Interviewer: The target is signal peptidase I from Eubacteriales, possibly a single domain of it, and the starting design is a 94-residue minibinder.

Target: MTYEEYFKRHTELIYRNVGVSMLPMLKQGRDLFILKKKTDQRCKKYDVVLYYRKPGQYVLHRIVEVHEKEYVILGDNCEHKEYGIKEEDILAVMDSFVRKGKIISVSNWKYKLYAYLWYGIYPFRKQIFRWKRMAGRVRRVAKKAKK

Starting design: MKSYEEASKELEEFYGGNPDVADQLLFNLLFFAAENPEEGEVFRKISRRAYEVLKDLDLERILDRLLEFAKKYMPEKQFREFEKSVKEFKKFMQ

Predicted structure:
């Protein structure tokens, strides 16, 4: 049963993310997510969506731009935006997640503030990715020279 | 103790590909419960939702398969926690 087949019969999916791409808010191994089937309504800026990425991948990332014919998507811990995501590629939208014994809705104002601010510092976060890459290269050079 | 990421990769190996969405849904829920025994109320709420979605399927067969996976791949202590979460979920099937 694929996600597409599942959502023909059901409107909710209990999902759990793999990897680090939605840090710091959504952590693999910490969080359980409740996704709702995509409706005919357009997704909103800052929605977290389950979408099909060619070839053969399903990804849970955040919408950061909404355009007439596409969405622009960015993982919270990712450096690069993904363009060209169409309405038909989106299978589900995150409704809530589980944290510390509570189910937290995406309508929660603290959550909404996080999404706004975290994307707002995206240019600075890109620079942090560059620094991390440079630090890794320096460490490898230093380790090699110590031989 | 295996992380969710490690266990998820091994689950794909065990299934010989991507697990069915129902099997993955139950695995995600039961693994979460095993990792977070202090969150029993949340687990019960989510389990009720999961049961209502999946009750037309052969849940016993799915749960037995997930236990077989867990016994084969998980360290003994982790398997016992996973087994406990399965037992708690089965209370909704009765």
């Amino acid at each position: 049963m694929t996600y597409e087949e599942y959502f023909k019969r059901h409107t909710e999916l209990i999902y759990r993310n793999v990897g680090v791409s939605m840090l710091p808010m959504l952590k693999q191994g910490r969080d359980l997510f409740i996704l709702k089937k995509k409706t005919d309504q357009r997704c909103k800026k800052y929605d977290v969506v389950l979408y099909y990425r060619k070839p053969g991948q399903y990804v849970l990332h955040r919408i950061v731009e909404v355009h007439e014919k596409e969405y622009v998507i960015l993982g919270d811990n990712c450096e690069h935006k993904e363009y060209g995501i169409k309405e038909e590629d989106i299978l589900a939208v995150m409704d809530s997640f589980v944290r510390k014994g509570k189910i937290i809705s995406v309508s929660n104002w603290k959550y909404k503030l996080y999404a706004y601010l975290w994307y707002g510092i995206y240019p600075f976060r890109k620079q942090i990715f560059r620094w991390k890459r440079m630090a890794g290269r320096v460490r490898r050079v230093a380790k090699k020279a110590k031989k | 103790m295996k992380s969710y990421e490690e266990a998820s990769k091994e689950l794909e190996e065990f299934y010989g590909g991507n697990p069915d969405v129902a099997d993955q849904l139950l695995f995600n829920l039961l693994f979460f419960a095993a990792e977070n025994p202090e969150e029993g109320e949340v687990f019960r709420k989510i389990s009720r939702r999961a049961y209502e979605v999946l009750k037309d399927l052969d849940l016993e067969r799915i749960l037995d398969r997930l236990l077989e996976f867990a016994k084969k791949y998980m360290p003994e202590k982790q398997f016992r926690e996973f087994e406990k979460s399965v037992k708690e979920f089965k209370k909704f099937m009765q």

How does the binder sit?

Designer: All structures and binding effects here are computed, not measured. Tyr4 and Glu5 in the binder's first helix rest against target Val18. In helix 2, Leu25 and Phe32 cover hydrophobic strand residues, while Glu35 forms a salt bridge with target Arg16. Helix 3 lays Ile46 on the same hydrophobic surface and pairs Arg49 with target Glu12.

Interviewer: What happens with proline in place of the binder's Val21?

Designer: Predicted affinity is much higher. Early in helix 2, valine touches target Thr2, Tyr3 and Tyr6. Proline keeps both tyrosines and trades Thr2 for Met1, while binder Val42 loses contact with target Val98. Proline's rigid ring may suit both the start of a helix and its aromatic neighbours. This becomes the best design so far.

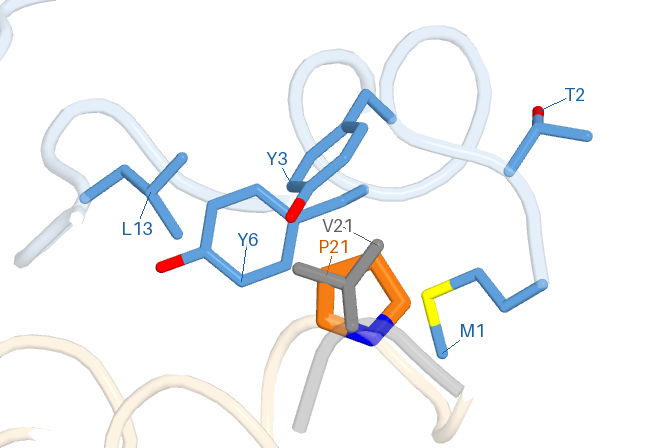
Proline (orange) in place of binder Val21 (gray), with target Met1, Thr2, Tyr3 and Tyr6 in blue. Throughout, dashed lines are the polar contacts of just the one model drawn; the discussion ignores those that don't recur across predictions.

Interviewer: Starting from that, what about lysine in place of Gln24 and tyrosine in place of Asn28?

Designer: The pair is strongly disfavored by the calculation and is dropped. In helix 2, Gln24 only grazes target Tyr3, but Asn28 hydrogen-bonds to the backbone of target Ile14 and lies against Arg16. The variant cannot be placed reliably. Tyrosine may be too large to keep that bond, though either replacement could be responsible.

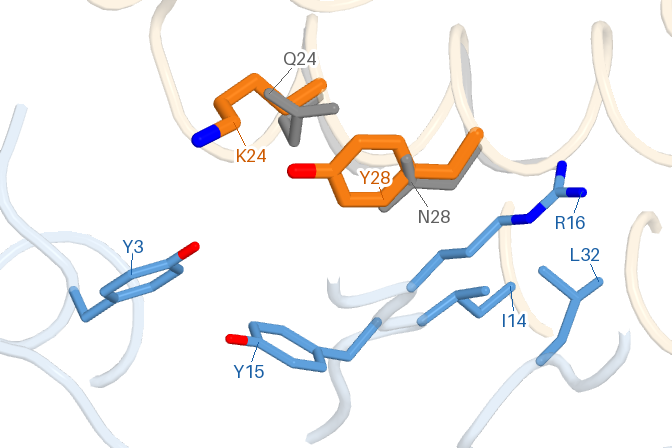
Lysine and tyrosine in place of binder Gln24 and Asn28, with target Tyr3, Ile14 and Arg16.

Interviewer: And serine in place of Asn28, with phenylalanine in place of Ile46?

Designer: Together they are expected to hurt badly, so neither stays. Ile46 nestles against target Ile14 and Val98. Phenylalanine might crowd them, and serine might fall short of the backbone that asparagine reaches, but the variant's binding geometry is uncertain.

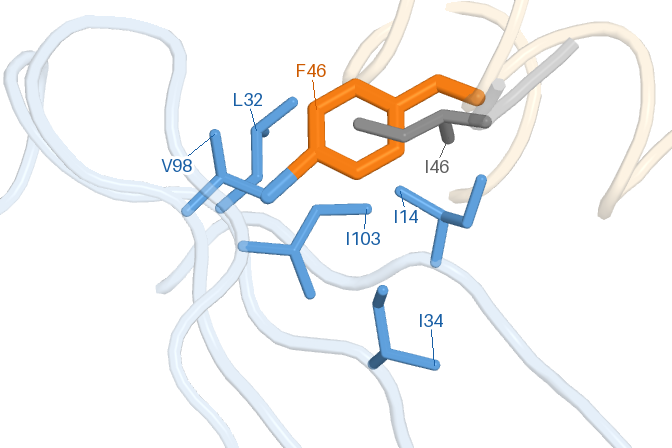
Phenylalanine in place of binder Ile46, with target Ile14, Ile34 and Val98.

Interviewer: How about leucine in place of Glu39 and isoleucine in place of Asp56?

Designer: Predicted affinity is far lower, and both loop residues stay as they were. Glu39 lies along target Lys100 and Gly101, hydrogen-bonding to the latter's backbone, while Asp56 brushes target His10. No dependable arrangement emerges for the variant. Removing an acid beside a lysine may contribute.

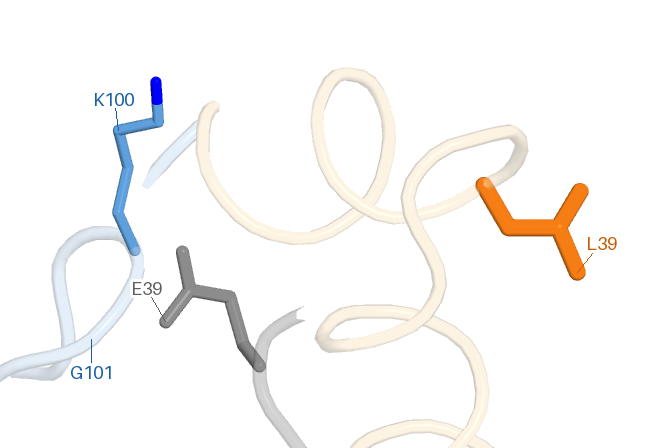
Leucine in place of binder Glu39, overlaid on the earlier design's pose, with target Lys100 and Gly101.

Interviewer: What comes of valine in place of Lys45 and tryptophan in place of Arg49?

Designer: This helix 3 variant is expected to reduce affinity greatly and is set aside. Lys45 touches target Ile103. Arg49 pairs with target Glu12 and leans on Ile34, although near the positive Lys36. The new contacts are unclear, but tryptophan cannot supply that salt bridge.

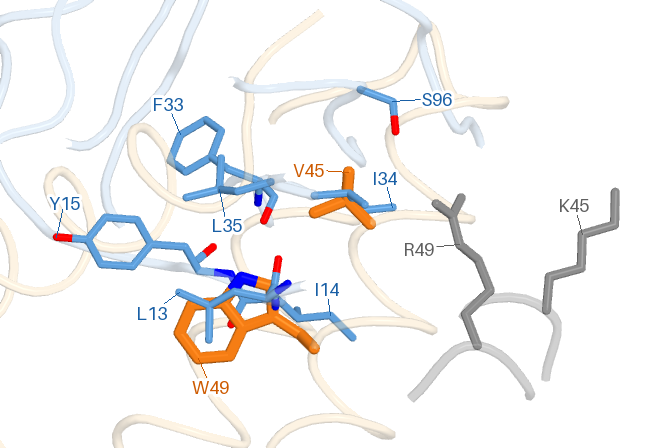
Valine and tryptophan in place of binder Lys45 and Arg49, overlaid on the earlier pose, with target Ile14, Phe33 and Ile34.

Interviewer: Phenylalanine in place of Glu5, with methionine in place of Val42?

Designer: That is computed to be highly unfavorable, so it is not kept. Glu5 meets target Val18, and Val42 in helix 3 sits against target Gly101. Packing so near a backbone may leave methionine little room, but there is no trustworthy model of the variant to show it.

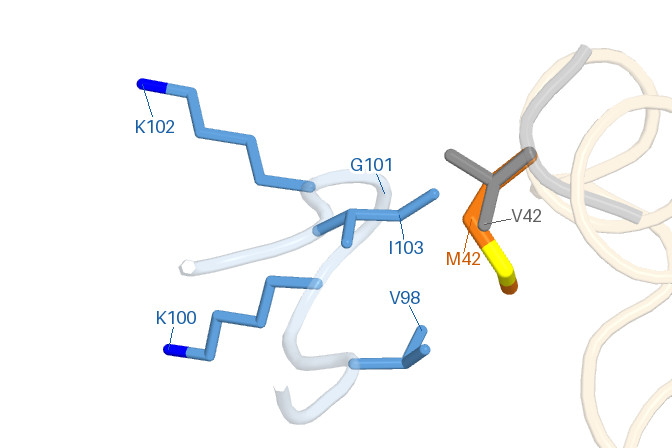
Methionine in place of binder Val42, with target Val98, Gly101 and Ile103.

Interviewer: What does valine in place of Phe32 do?

Designer: It is expected to hurt severely, and phenylalanine stays. The ring spans target Leu32 and Val98, and without it the binder finds no convincing position. Valine is also hydrophobic, so reach and surface area probably matter here.

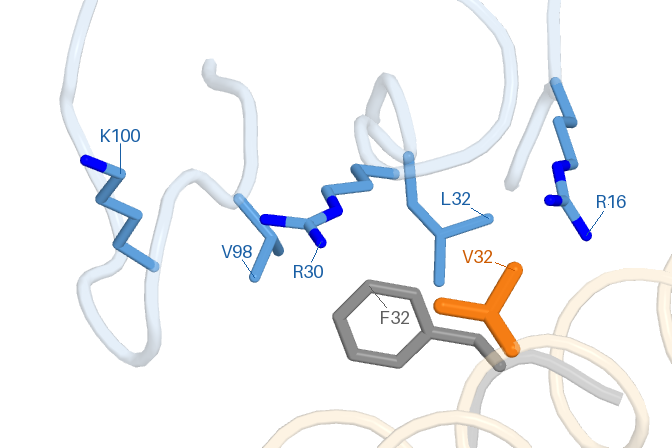
Valine in place of binder Phe32, with target Leu32 and Val98.

Interviewer: Suppose methionine in place of Val42 comes with phenylalanine in place of Asp56?

Designer: Predicted affinity is much lower, and the pair is discarded. The original residues touch target Gly101 and, faintly, His10; where the new ones sit is unresolved. Methionine is common to two disfavored variants, which casts suspicion on it without isolating it.

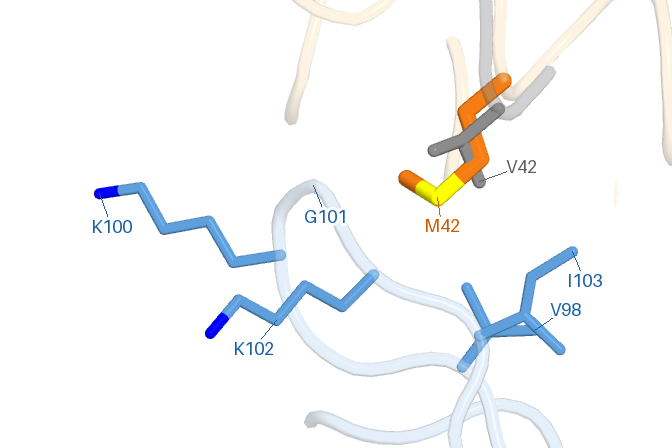
Methionine in place of binder Val42, with target Lys100, Gly101 and Lys102.

Interviewer: And isoleucine in place of Asn28, alone?

Designer: The calculation strongly disfavors it, so asparagine remains. Isoleucine rests on target Tyr15 and Arg16, and binder Gln24 gains a hydrogen bond to target Tyr3, but the bond to the backbone of target Ile14 disappears. This strand seems to need a well-placed polar partner more than extra packing.

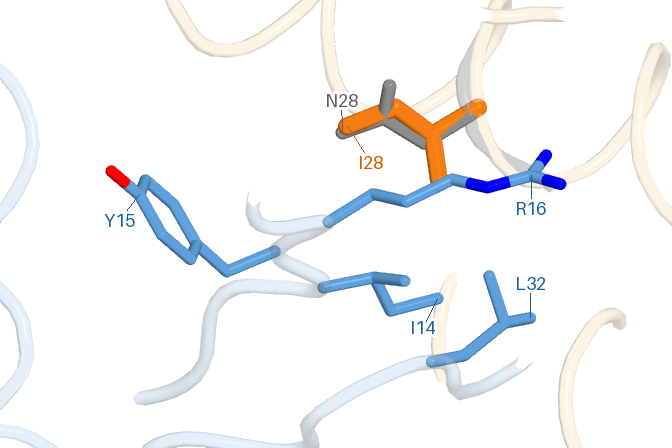
Isoleucine in place of binder Asn28, with target Ile14, Tyr15 and Arg16.

Interviewer: What about glycine in place of Val42?

Designer: It is expected to reduce affinity sharply, and valine is retained. The modelled placement is unreliable, but glycine has no side chain to set against target Gly101, and its flexibility may loosen helix 3.

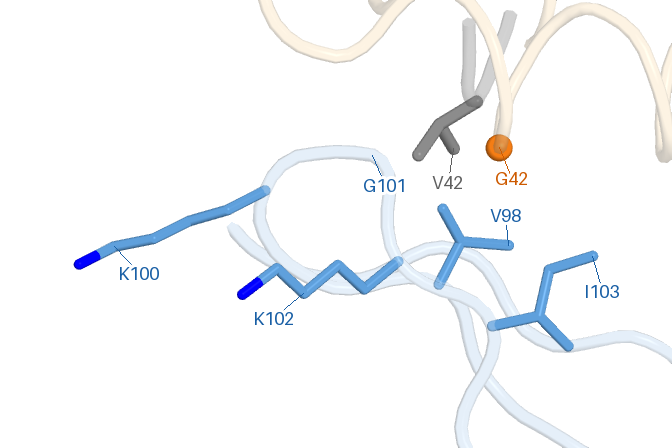
Glycine in place of binder Val42, with target Val98, Gly101 and Ile103.

Interviewer: Arginine in place of Pro21?

Designer: Predicted affinity is far lower, so proline carries on. Its compact ring fits against target Met1, Tyr3 and Tyr6, whereas the arginine variant has no clear binding mode. A long, charged chain presumably sacrifices both fit and rigidity.

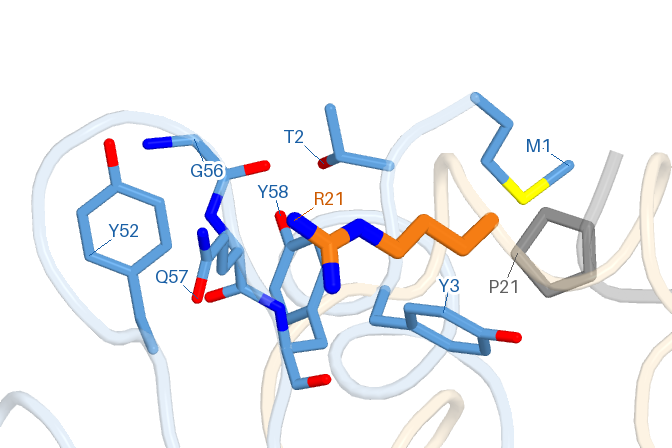
Arginine in place of binder Pro21, overlaid on the earlier pose, with target Met1, Thr2 and Tyr3.

Interviewer: And proline in place of Arg49?

Designer: It is computed to be very unfavorable and is left out. Its contacts cannot be assigned, but proline lacks the charge that pairs with target Glu12 and probably the reach to Ile34. Well inside helix 3, it is also likely to disrupt the backbone.

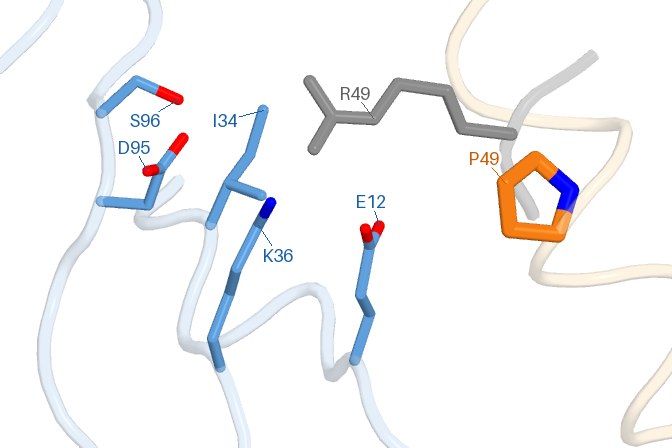
Proline in place of binder Arg49, with target Glu12, Ile34 and Lys36.

Interviewer: How do valine in place of Leu25 and aspartate in place of Glu35 fare?

Designer: They are expected to reduce affinity, and neither is adopted. Both shorten helix 2 side chains. Valine still meets target Leu13 and Ile14, and binder Leu54 gains contact with target His10, but aspartate hardly reaches target Arg16. The lost salt bridge is a plausible cause, though valine may contribute.

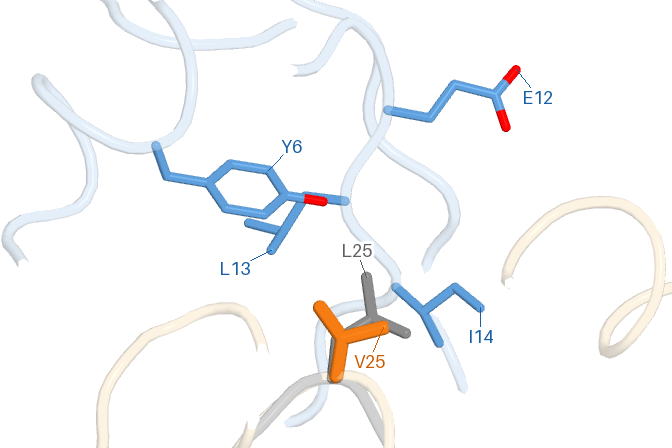
Valine in place of binder Leu25, with target Leu13 and Ile14.

Interviewer: What about arginine in place of Gln24 and serine in place of Leu29?

Designer: The pair is expected to enhance affinity, making this the best design so far. Before and after, these helix 2 positions only skim target Tyr3 and Ile14, respectively. Binder Glu39 loses its hydrogen bond to target Gly101, and binder Ile46 its contact with target Ile14. The contacts don't explain the gain.

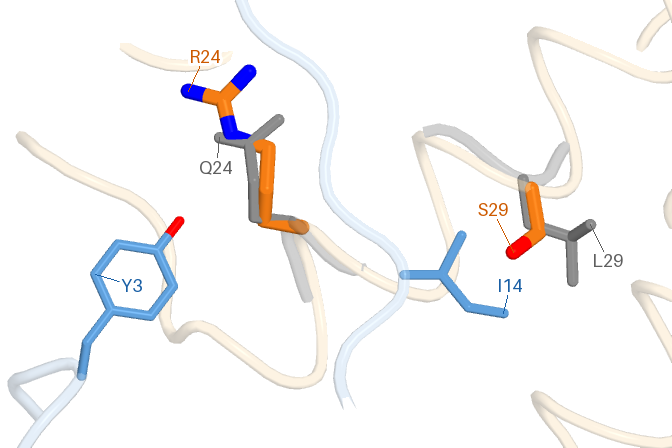
Arginine and serine in place of binder Gln24 and Leu29, with target Tyr3 and Ile14.

Interviewer: From there, leucine in place of Ser29 and tyrosine in place of Phe32?

Designer: Predicted affinity is higher, and both are kept. Tyrosine covers target Leu32 and Val98 as phenylalanine does, and the restored leucine lightly touches target Ile14 and Leu32. Binder Glu39 regains its hydrogen bond, and binder Ile46 picks up target Ile14 and Ile34. The binder may sit more snugly, but neither replacement can take sole credit.

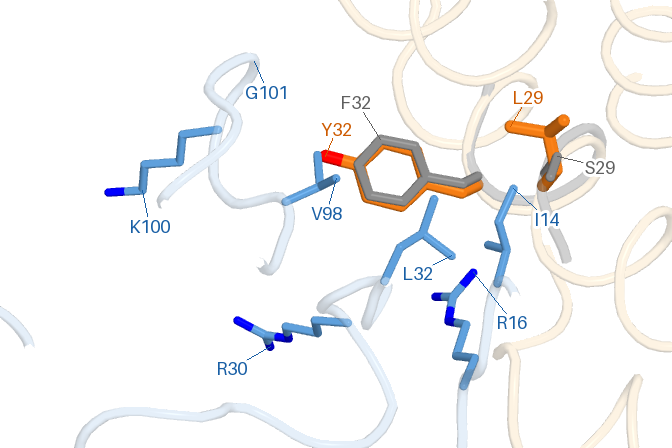
Leucine and tyrosine in place of binder Ser29 and Phe32, with target Ile14, Leu32 and Val98.

Interviewer: Which design is best overall?

Designer: That last variant, with predicted affinity far above the start and a confidently modelled interface. It differs from the start by carrying Pro21, Arg24 and Tyr32.

Final design: MKSYEEASKELEEFYGGNPDPADRLLFNLLFYAAENPEEGEVFRKISRRAYEVLKDLDLERILDRLLEFAKKYMPEKQFREFEKSVKEFKKFMQ

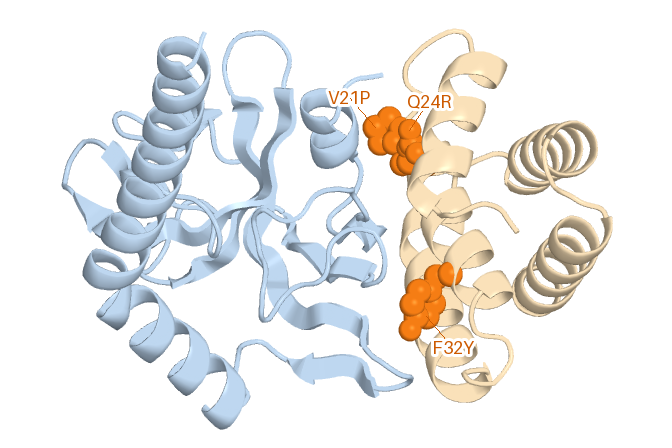
The final complex, with the target pale blue, the binder pale orange and side chains that differ from the start as orange spheres.

Interviewer: So what does this target want from a binder?

Designer: The predictions favor hydrophobic cover for its strands, supplied by binder Leu25, Ile46 and an aromatic ring at 32. They also favor a compact valine at 42 against target Gly101, and proline at 21 against target Tyr3 and Tyr6.

Around that cover, the favored designs keep polar groups of suitable length: binder Asn28 for the backbone of target Ile14, Glu35 for target Arg16, Arg49 for target Glu12, and Glu39 beside target Lys100 and Gly101. The evidence for binder Arg24, Leu25, Glu35, Glu39 and Ile46 comes from paired replacements, so it is less direct.

The predictions argue against shrinking the side chains at binder positions 32 and 42, trading the hydrogen bond at 28 for hydrophobic packing, putting arginine at 21, or placing proline within helix 3 at 49.